Engineer: The target is a 4Fe4S-binding SPASM domain-containing protein from an Armatimonadota bacterium.

Target sequence: MDSQCEPFKCCTLCGSRWSGLERFVLDTELKVEGYQANFVDPDYGLFLVTHDIDGCGTTLAVWANDFRHLYTGPVYAERHTGQEHCTGRCLERNLVEACDAPCDMAWVRHVLQWLRRHELPPHLAAAAS

Starting minibinder: NSSMSLRRGFDQLRELLQELSPEIRKRIEEEIQEIVDRFNGSPRELFDRVADLVFNVIFRELR

A model of the two together, with the target as the first chain:
């Protein structure tokens, strides 16, 4: 993405704009509602976030890959979805809890927690200051 | 490879539309076409606009 002037996200209902990932994560008026998994490529799954203000209330979709650098933990190669020990969270759009399995989908669910808490991890918070 | 990523994204949205009743799916497809016909921006912006519409309907109809 080479455009320097495009916002990170623009609300399709009310026109609110988030100029960067940091503003989006830190905005407490955004409520995480779900995650639409992409089982072909987890980077291109979608986080589902409601703009929870009077005069809006729409649900927005944002690409999980745009938040990849919130995650600094181990990255796994194996997909555990559908295996006996998988909790099945990625199969249900409205489930947003973390997953600690050594699964290639697990990093996405850890990133969701930063969005749910409206916090930046230390490595991004320090860079922003 | 952003064009391949966008293609994968649009394919996912098309699959999600199959979860809707044929009547609702037709209405949403018409709304998508109106967005496409009037859209003046990047393919990424188009995807964002269409995805927001699709998931707003999904949450309204299937939730």

Analyst: Every structure and effect described here rests on a computed prediction, with nothing measured.

Engineer: What does Q12F do in the binder's first helix?

Analyst: It is predicted to be advantageous. Q12 hydrogen-bonds to the backbone of target A37, whereas F12 lies against target Q36, N38 and L46. Covering this partly nonpolar patch with a ring seems worth more than the hydrogen bond. Q12F enters the baseline.

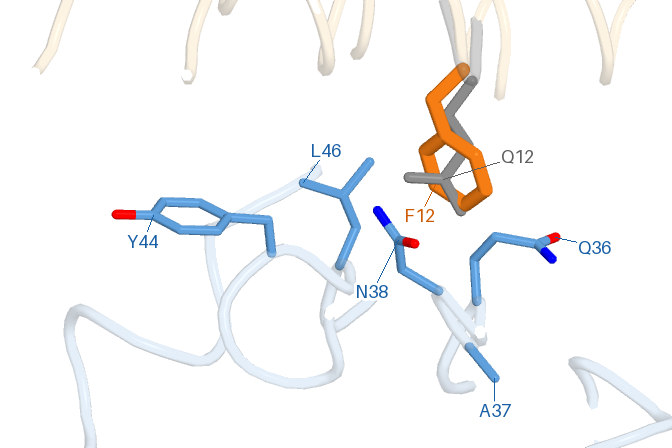
Q12F near target Q36, N38 and L46, with the old side chain gray, the new one orange and target residues blue. The close-ups each come from a single predicted structure, whose polar contacts are dashed; some don't hold up in repeat predictions, and the text doesn't count them.

Engineer: And R8K, in the same helix?

Analyst: It is tolerated in the prediction. R8 only grazes target D41, and K8 only grazes target Y44. Both are long and positive, and neither is much engaged. The baseline stays.

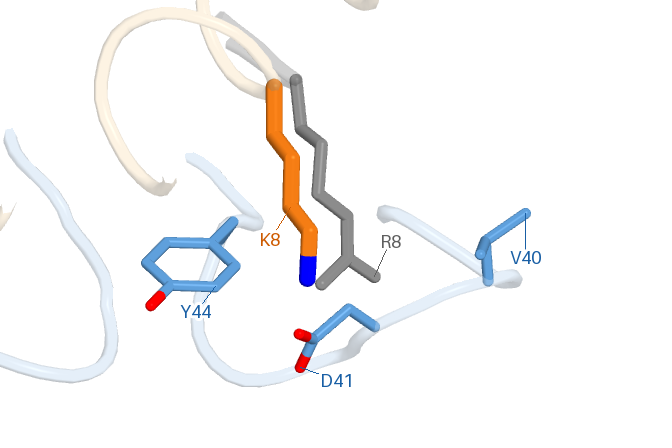
R8K with target V40, D41 and Y44.

Engineer: How does F12Y+L16E+A51V fare?

Analyst: It comes out far behind in the prediction, with no reliable binding pose, and is dropped. In the baseline, F12 covers its patch, L16 rests on target Q36, and A51 in the third helix skims target A61. An added hydroxyl, a new charge or extra bulk could each disturb that fit, but their effects cannot be separated.

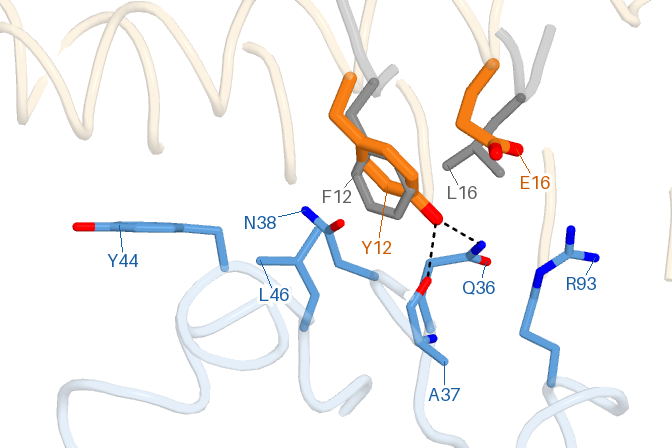
F12Y and L16E with target Q36, N38, L46 and R93.

Engineer: What about reversing a charge with E19K?

Analyst: The prediction is essentially unchanged, so E19 stays. This first-helix residue forms a salt bridge with target R93, while K19 finds no lasting partner. The bridge apparently adds little.

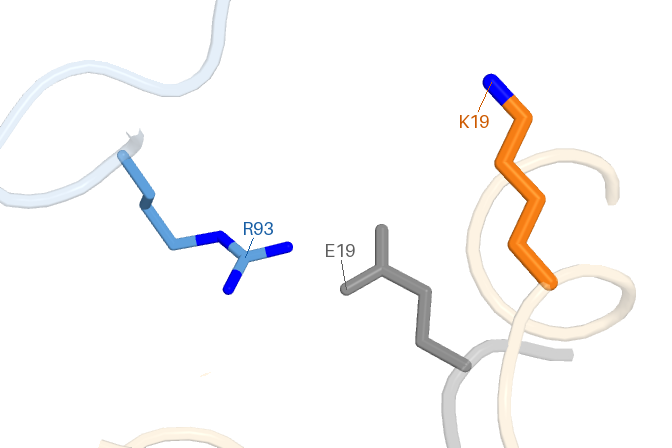
E19K with target R93.

Engineer: Next is L6P, early in the first helix.

Analyst: It is predicted to be tolerated, and the baseline holds. L6 brushes target W63. P6 loses that touch, but binder M4 settles against target Y44 and W63, perhaps compensating. Proline is also generally easier to accommodate at a helix's start.

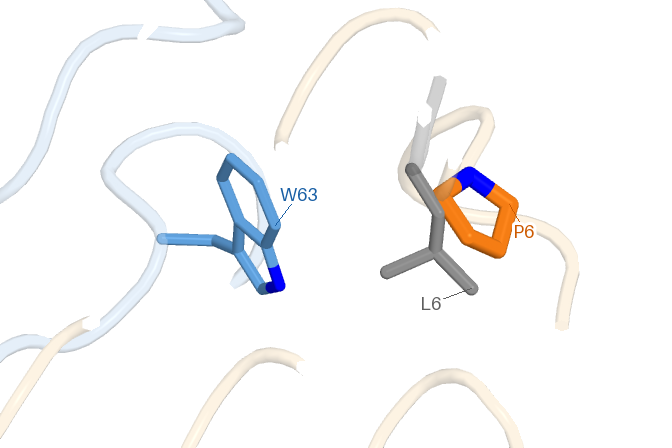
L6P with target W63.

Engineer: What happens with F12Q+L13Q+D48H?

Analyst: The set is predicted to be severely damaging and is discarded. No dependable pose emerges. The swaps remove the F12 ring, make L13 polar beside target L46, and take away the acid that pairs third-helix D48 with target K9. The starting design has a pose with Q12, so that reversal alone probably isn't the explanation.

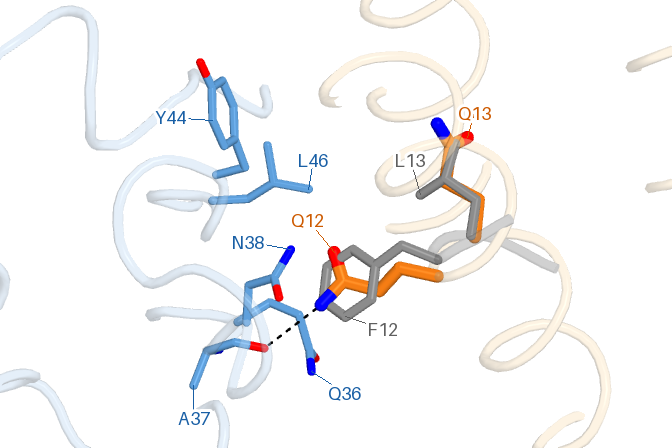
F12Q and L13Q with target Q36, N38 and L46.

Engineer: And R44L, in the third helix?

Analyst: It is expected to reduce affinity. Binder R44 forms a salt bridge with target D66, while leucine only just reaches target W63. A short, neutral side chain cannot replace the charge pair, which seems to matter here. R44 stays.

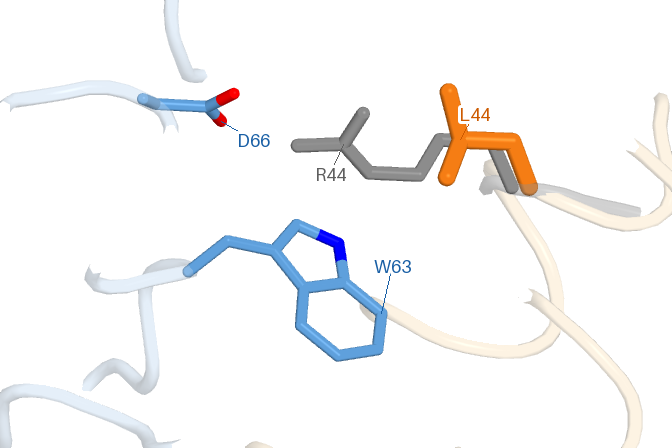
R44L with target W63 and D66.

Engineer: What does M4F do in the opening loop?

Analyst: It comes out ahead in the prediction. M4 has no consistent contact, but F4 rests on target Y44, and binder R8 now leans on that tyrosine too. A flat ring plausibly suits this aromatic surface better than flexible methionine. M4F joins the baseline.

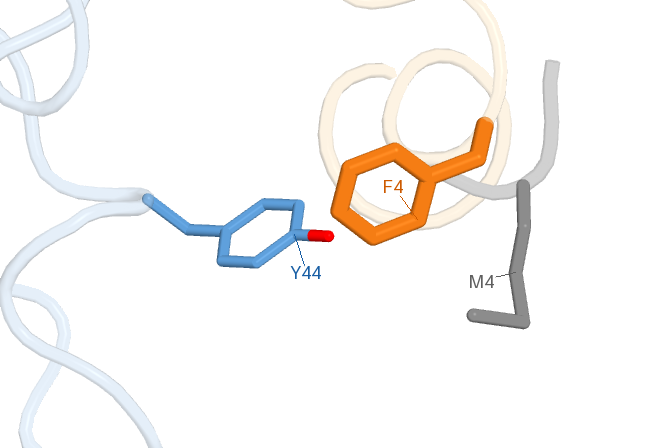
M4F with target Y44, the old binder laid onto the new pose.

Engineer: How about R8K+E29L+F55A?

Analyst: Together they are predicted to be neutral, and none is kept. K8 stays on target Y44 but loses R8's salt bridge to target D41. Position 29, in the second helix, is off the interface. Third-helix F55 spans target Q36, L46, L48 and A61, while alanine keeps only A61. That large ring seems dispensable, though new contacts from binder L13 and D48 to target W63 may offset its loss.

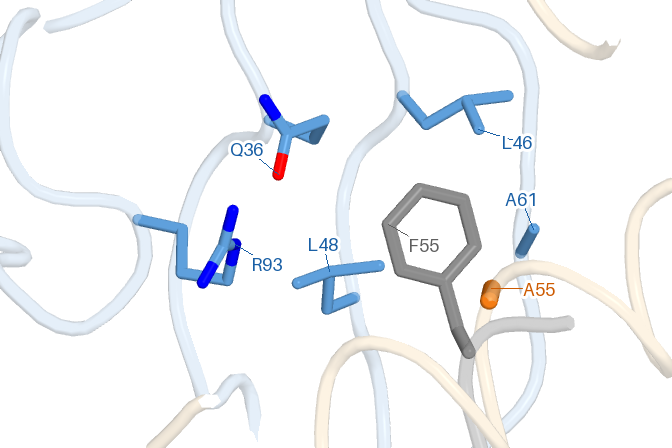
F55A with target Q36, L46, L48 and A61.

Engineer: What comes of S2L+L13W+N56H?

Analyst: The combination is predicted to be damaging and is left out. Neither L2 nor W13 holds a target contact. In the third helix, H56 keeps N56's hydrogen bond to target T58 but loses the one to the backbone of target T59. Binder F4 and R8 also come off target Y44, and R8 loses target D41. Bulky W13 might displace that end of the binder, but no swap is isolated.

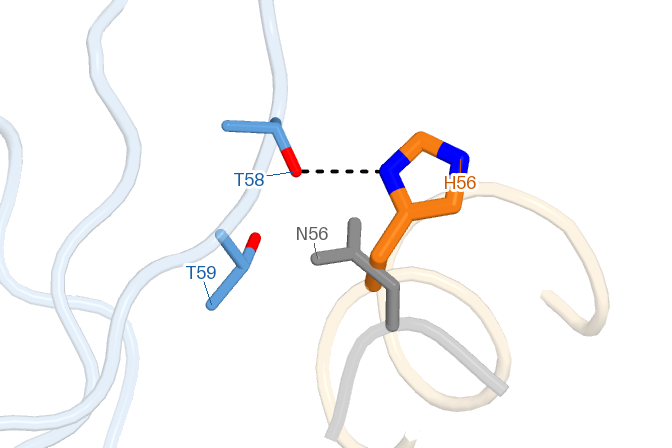
N56H with target T58 and T59.

Engineer: And F55A+F59R+L62N, toward the binder's far end?

Analyst: This set is expected to enhance affinity, and all three enter the baseline. Like F59, R59 lies along target E33, L48 and T59, but it adds a salt bridge to E33 and hydrogen bonds to target T50 and T59. A55 makes only light contacts, and position 62 skims target R93 before and after. Arginine's long stem and charged tip appear to suit this mixed surface, perhaps with room from alanine, though the credit belongs to the set.

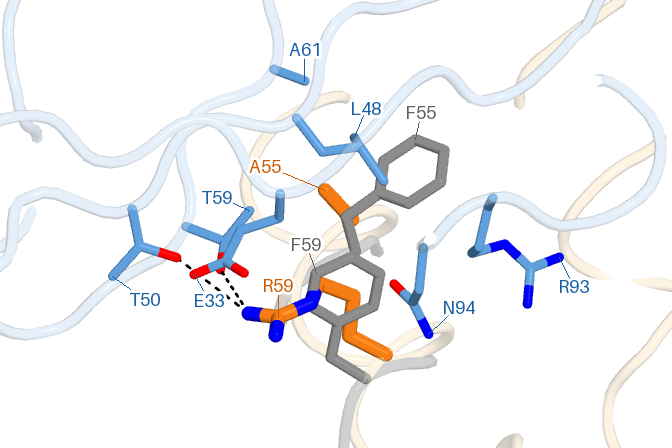
F59R and F55A with target E33, L48, T50, T59 and A61.

Engineer: What about F12N+A55M+R59E?

Analyst: It falls behind in the prediction, so the baseline stands. N12 barely reaches the patch that F12 covers. E59 loses arginine's salt bridge and hydrogen bonds, and carries the same charge as target E33. M55 restores packing on target Q36, L46, L48 and A61, which apparently cannot make up for the other changes.

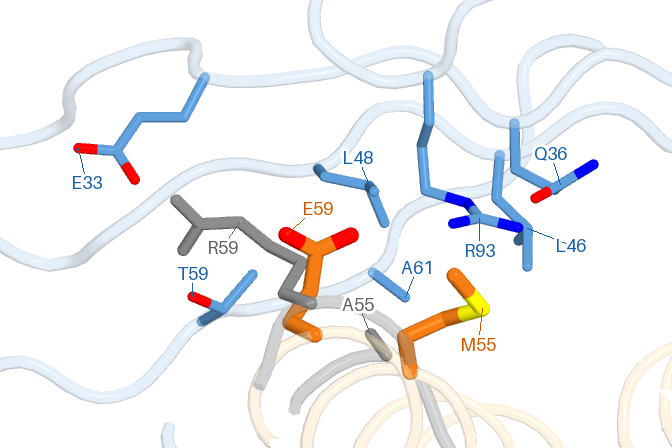
R59E and A55M with target E33, Q36, L46, L48 and A61.

Engineer: How does F12M+R44I+N56F turn out?

Analyst: It is expected to reduce affinity sharply and is not kept. M12 touches target Q36, G45 and L46 but gives up A37 and N38. I44 loses the salt bridge to target D66, as leucine does. F56 rests on target T58 but cannot make asparagine's hydrogen bonds. Losses at three sites probably add up.

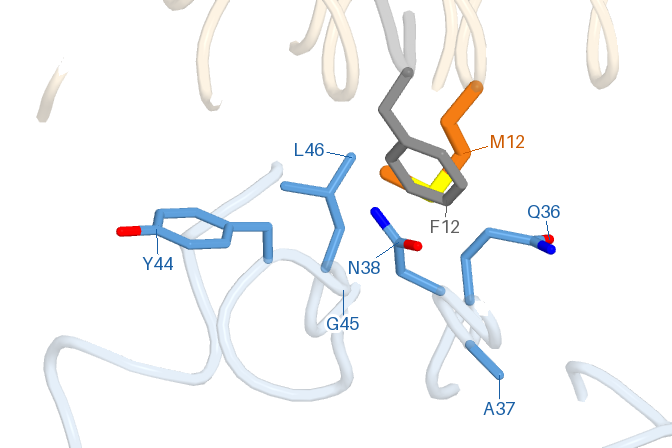
F12M with target Q36, A37, N38, G45 and L46.

Engineer: And E19L?

Analyst: It is predicted to be tolerated, with the baseline unchanged. The salt bridge to target R93 disappears, and leucine makes no stable contact. Together with E19K, this suggests the interface depends little on position 19.

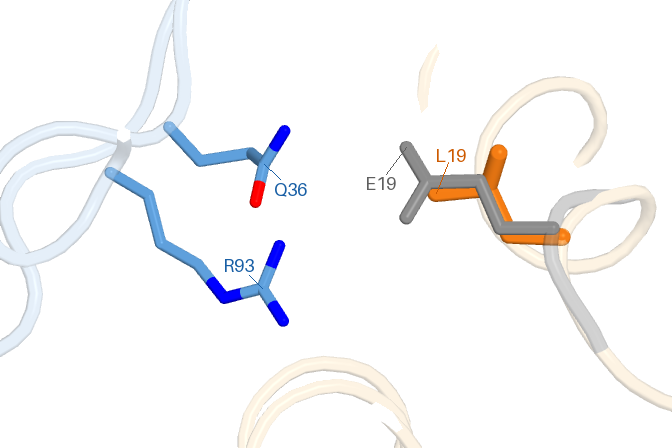
E19L with target Q36 and R93.

Engineer: What does R8K+N40R+F47V do?

Analyst: It is predicted to be advantageous and becomes the baseline. K8 keeps arginine's contacts with target D41 and Y44, and loop position 40 stays off the target. In the third helix, V47 only grazes target W63, where F47 sits firmly. Meanwhile binder L13 gains packing on W63, and binder D48 hydrogen-bonds to it. The smaller valine may let these neighbors approach, but similar contacts appear without it, so the cause is uncertain.

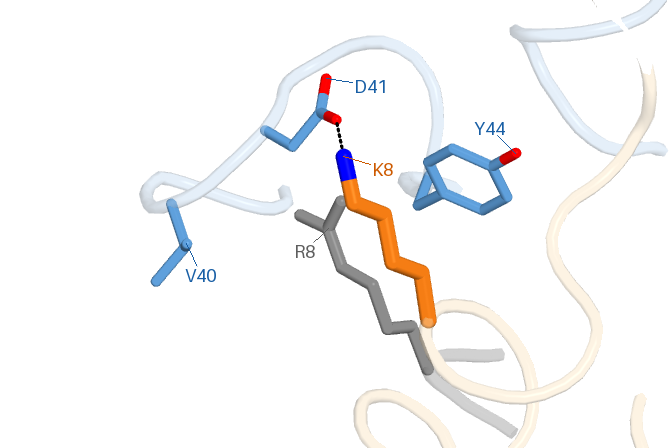
R8K with target V40, D41 and Y44.

Engineer: How about E30R+R49P+N56D?

Analyst: It lands far behind in the prediction and is set aside. Position 30, in the second helix, has no target contact either way. P49 loses most of R49's packing on target T12, and D56 keeps the hydrogen bond to target T58 but loses T59. Proline within the third helix is a suspect, since it interrupts backbone hydrogen bonding.

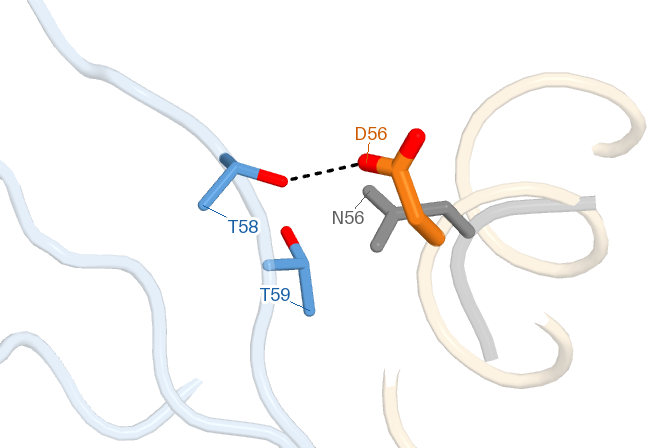
N56D with target T58 and T59.

Engineer: And N56D alone?

Analyst: The prediction hardly moves, so N56 remains. D56 again holds target T58 and releases T59, while binder D52 and A55 gain packing on target L60 and A61, respectively. This points to R49P or E30R in the previous trial, with proline the likelier cause.

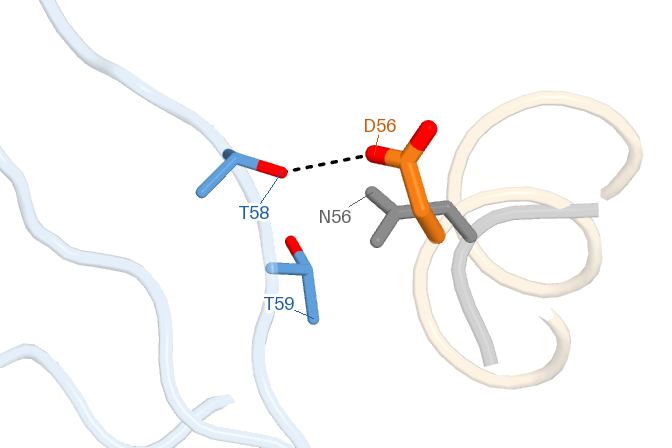
N56D with target T58 and T59.

Engineer: What about S3N+E45Q+N56D?

Analyst: It comes out level in the prediction and is not carried forward. N3, in the opening loop, grazes target Y44 much as serine does. Third-helix Q45 gains a hydrogen bond to target E6, while D56 only brushes target T58 and T59. These small polar changes may cancel or simply matter little.

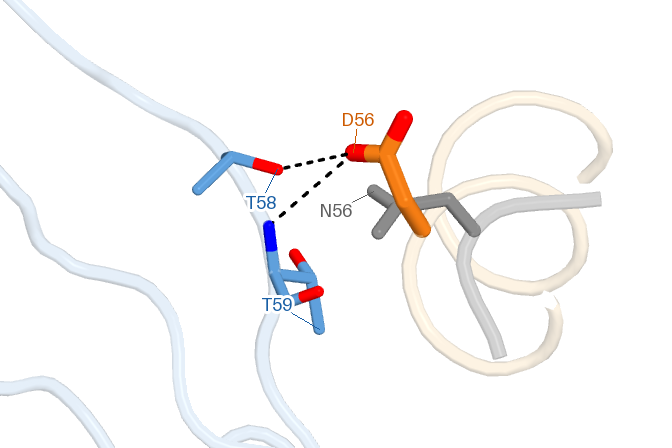
N56D with target T58 and T59.

Engineer: Which design is best overall?

Analyst: The baseline carrying M4F+R8K+Q12F+N40R+F47V+F55A+F59R+L62N. It comes out far ahead of the start in the prediction, with a confidently modelled interface.

Final sequence: NSSFSLRKGFDFLRELLQELSPEIRKRIEEEIQEIVDRFRGSPRELVDRVADLVANVIRRENR

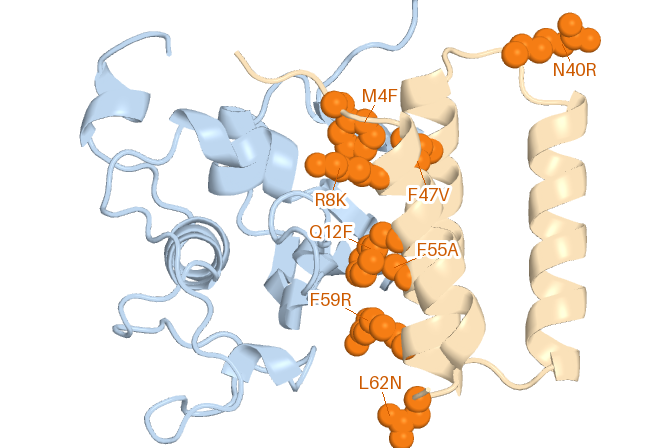
The final complex, with the target pale blue, the binder pale orange and side chains that differ from the start as orange spheres.

Engineer: What does this target want from a binder?

Analyst: The predictions favor phenylalanine at binder position 12, over target Q36, A37, N38 and L46, and at position 4, against target Y44 and W63. They also favor arginine at 44, opposite target D66. Single swaps support all three.

From combined swaps, they favor arginine at 59, hydrogen-bonding to target T50 and T59 beside E33, with smaller side chains at 47 and 55. Position 8 accepts lysine or arginine near target D41 and Y44. Binder L13 and A51 pack on target W63, and D52 pairs with target K9, though none is tested alone. Position 19 is permissive, and 56 accepts asparagine or aspartate.

The predictions argue against a hydrophobic replacement for R44. Less certainly, because these changes come in sets, they discourage replacing F12 or L13, putting an acid at 59, or placing proline inside the third helix.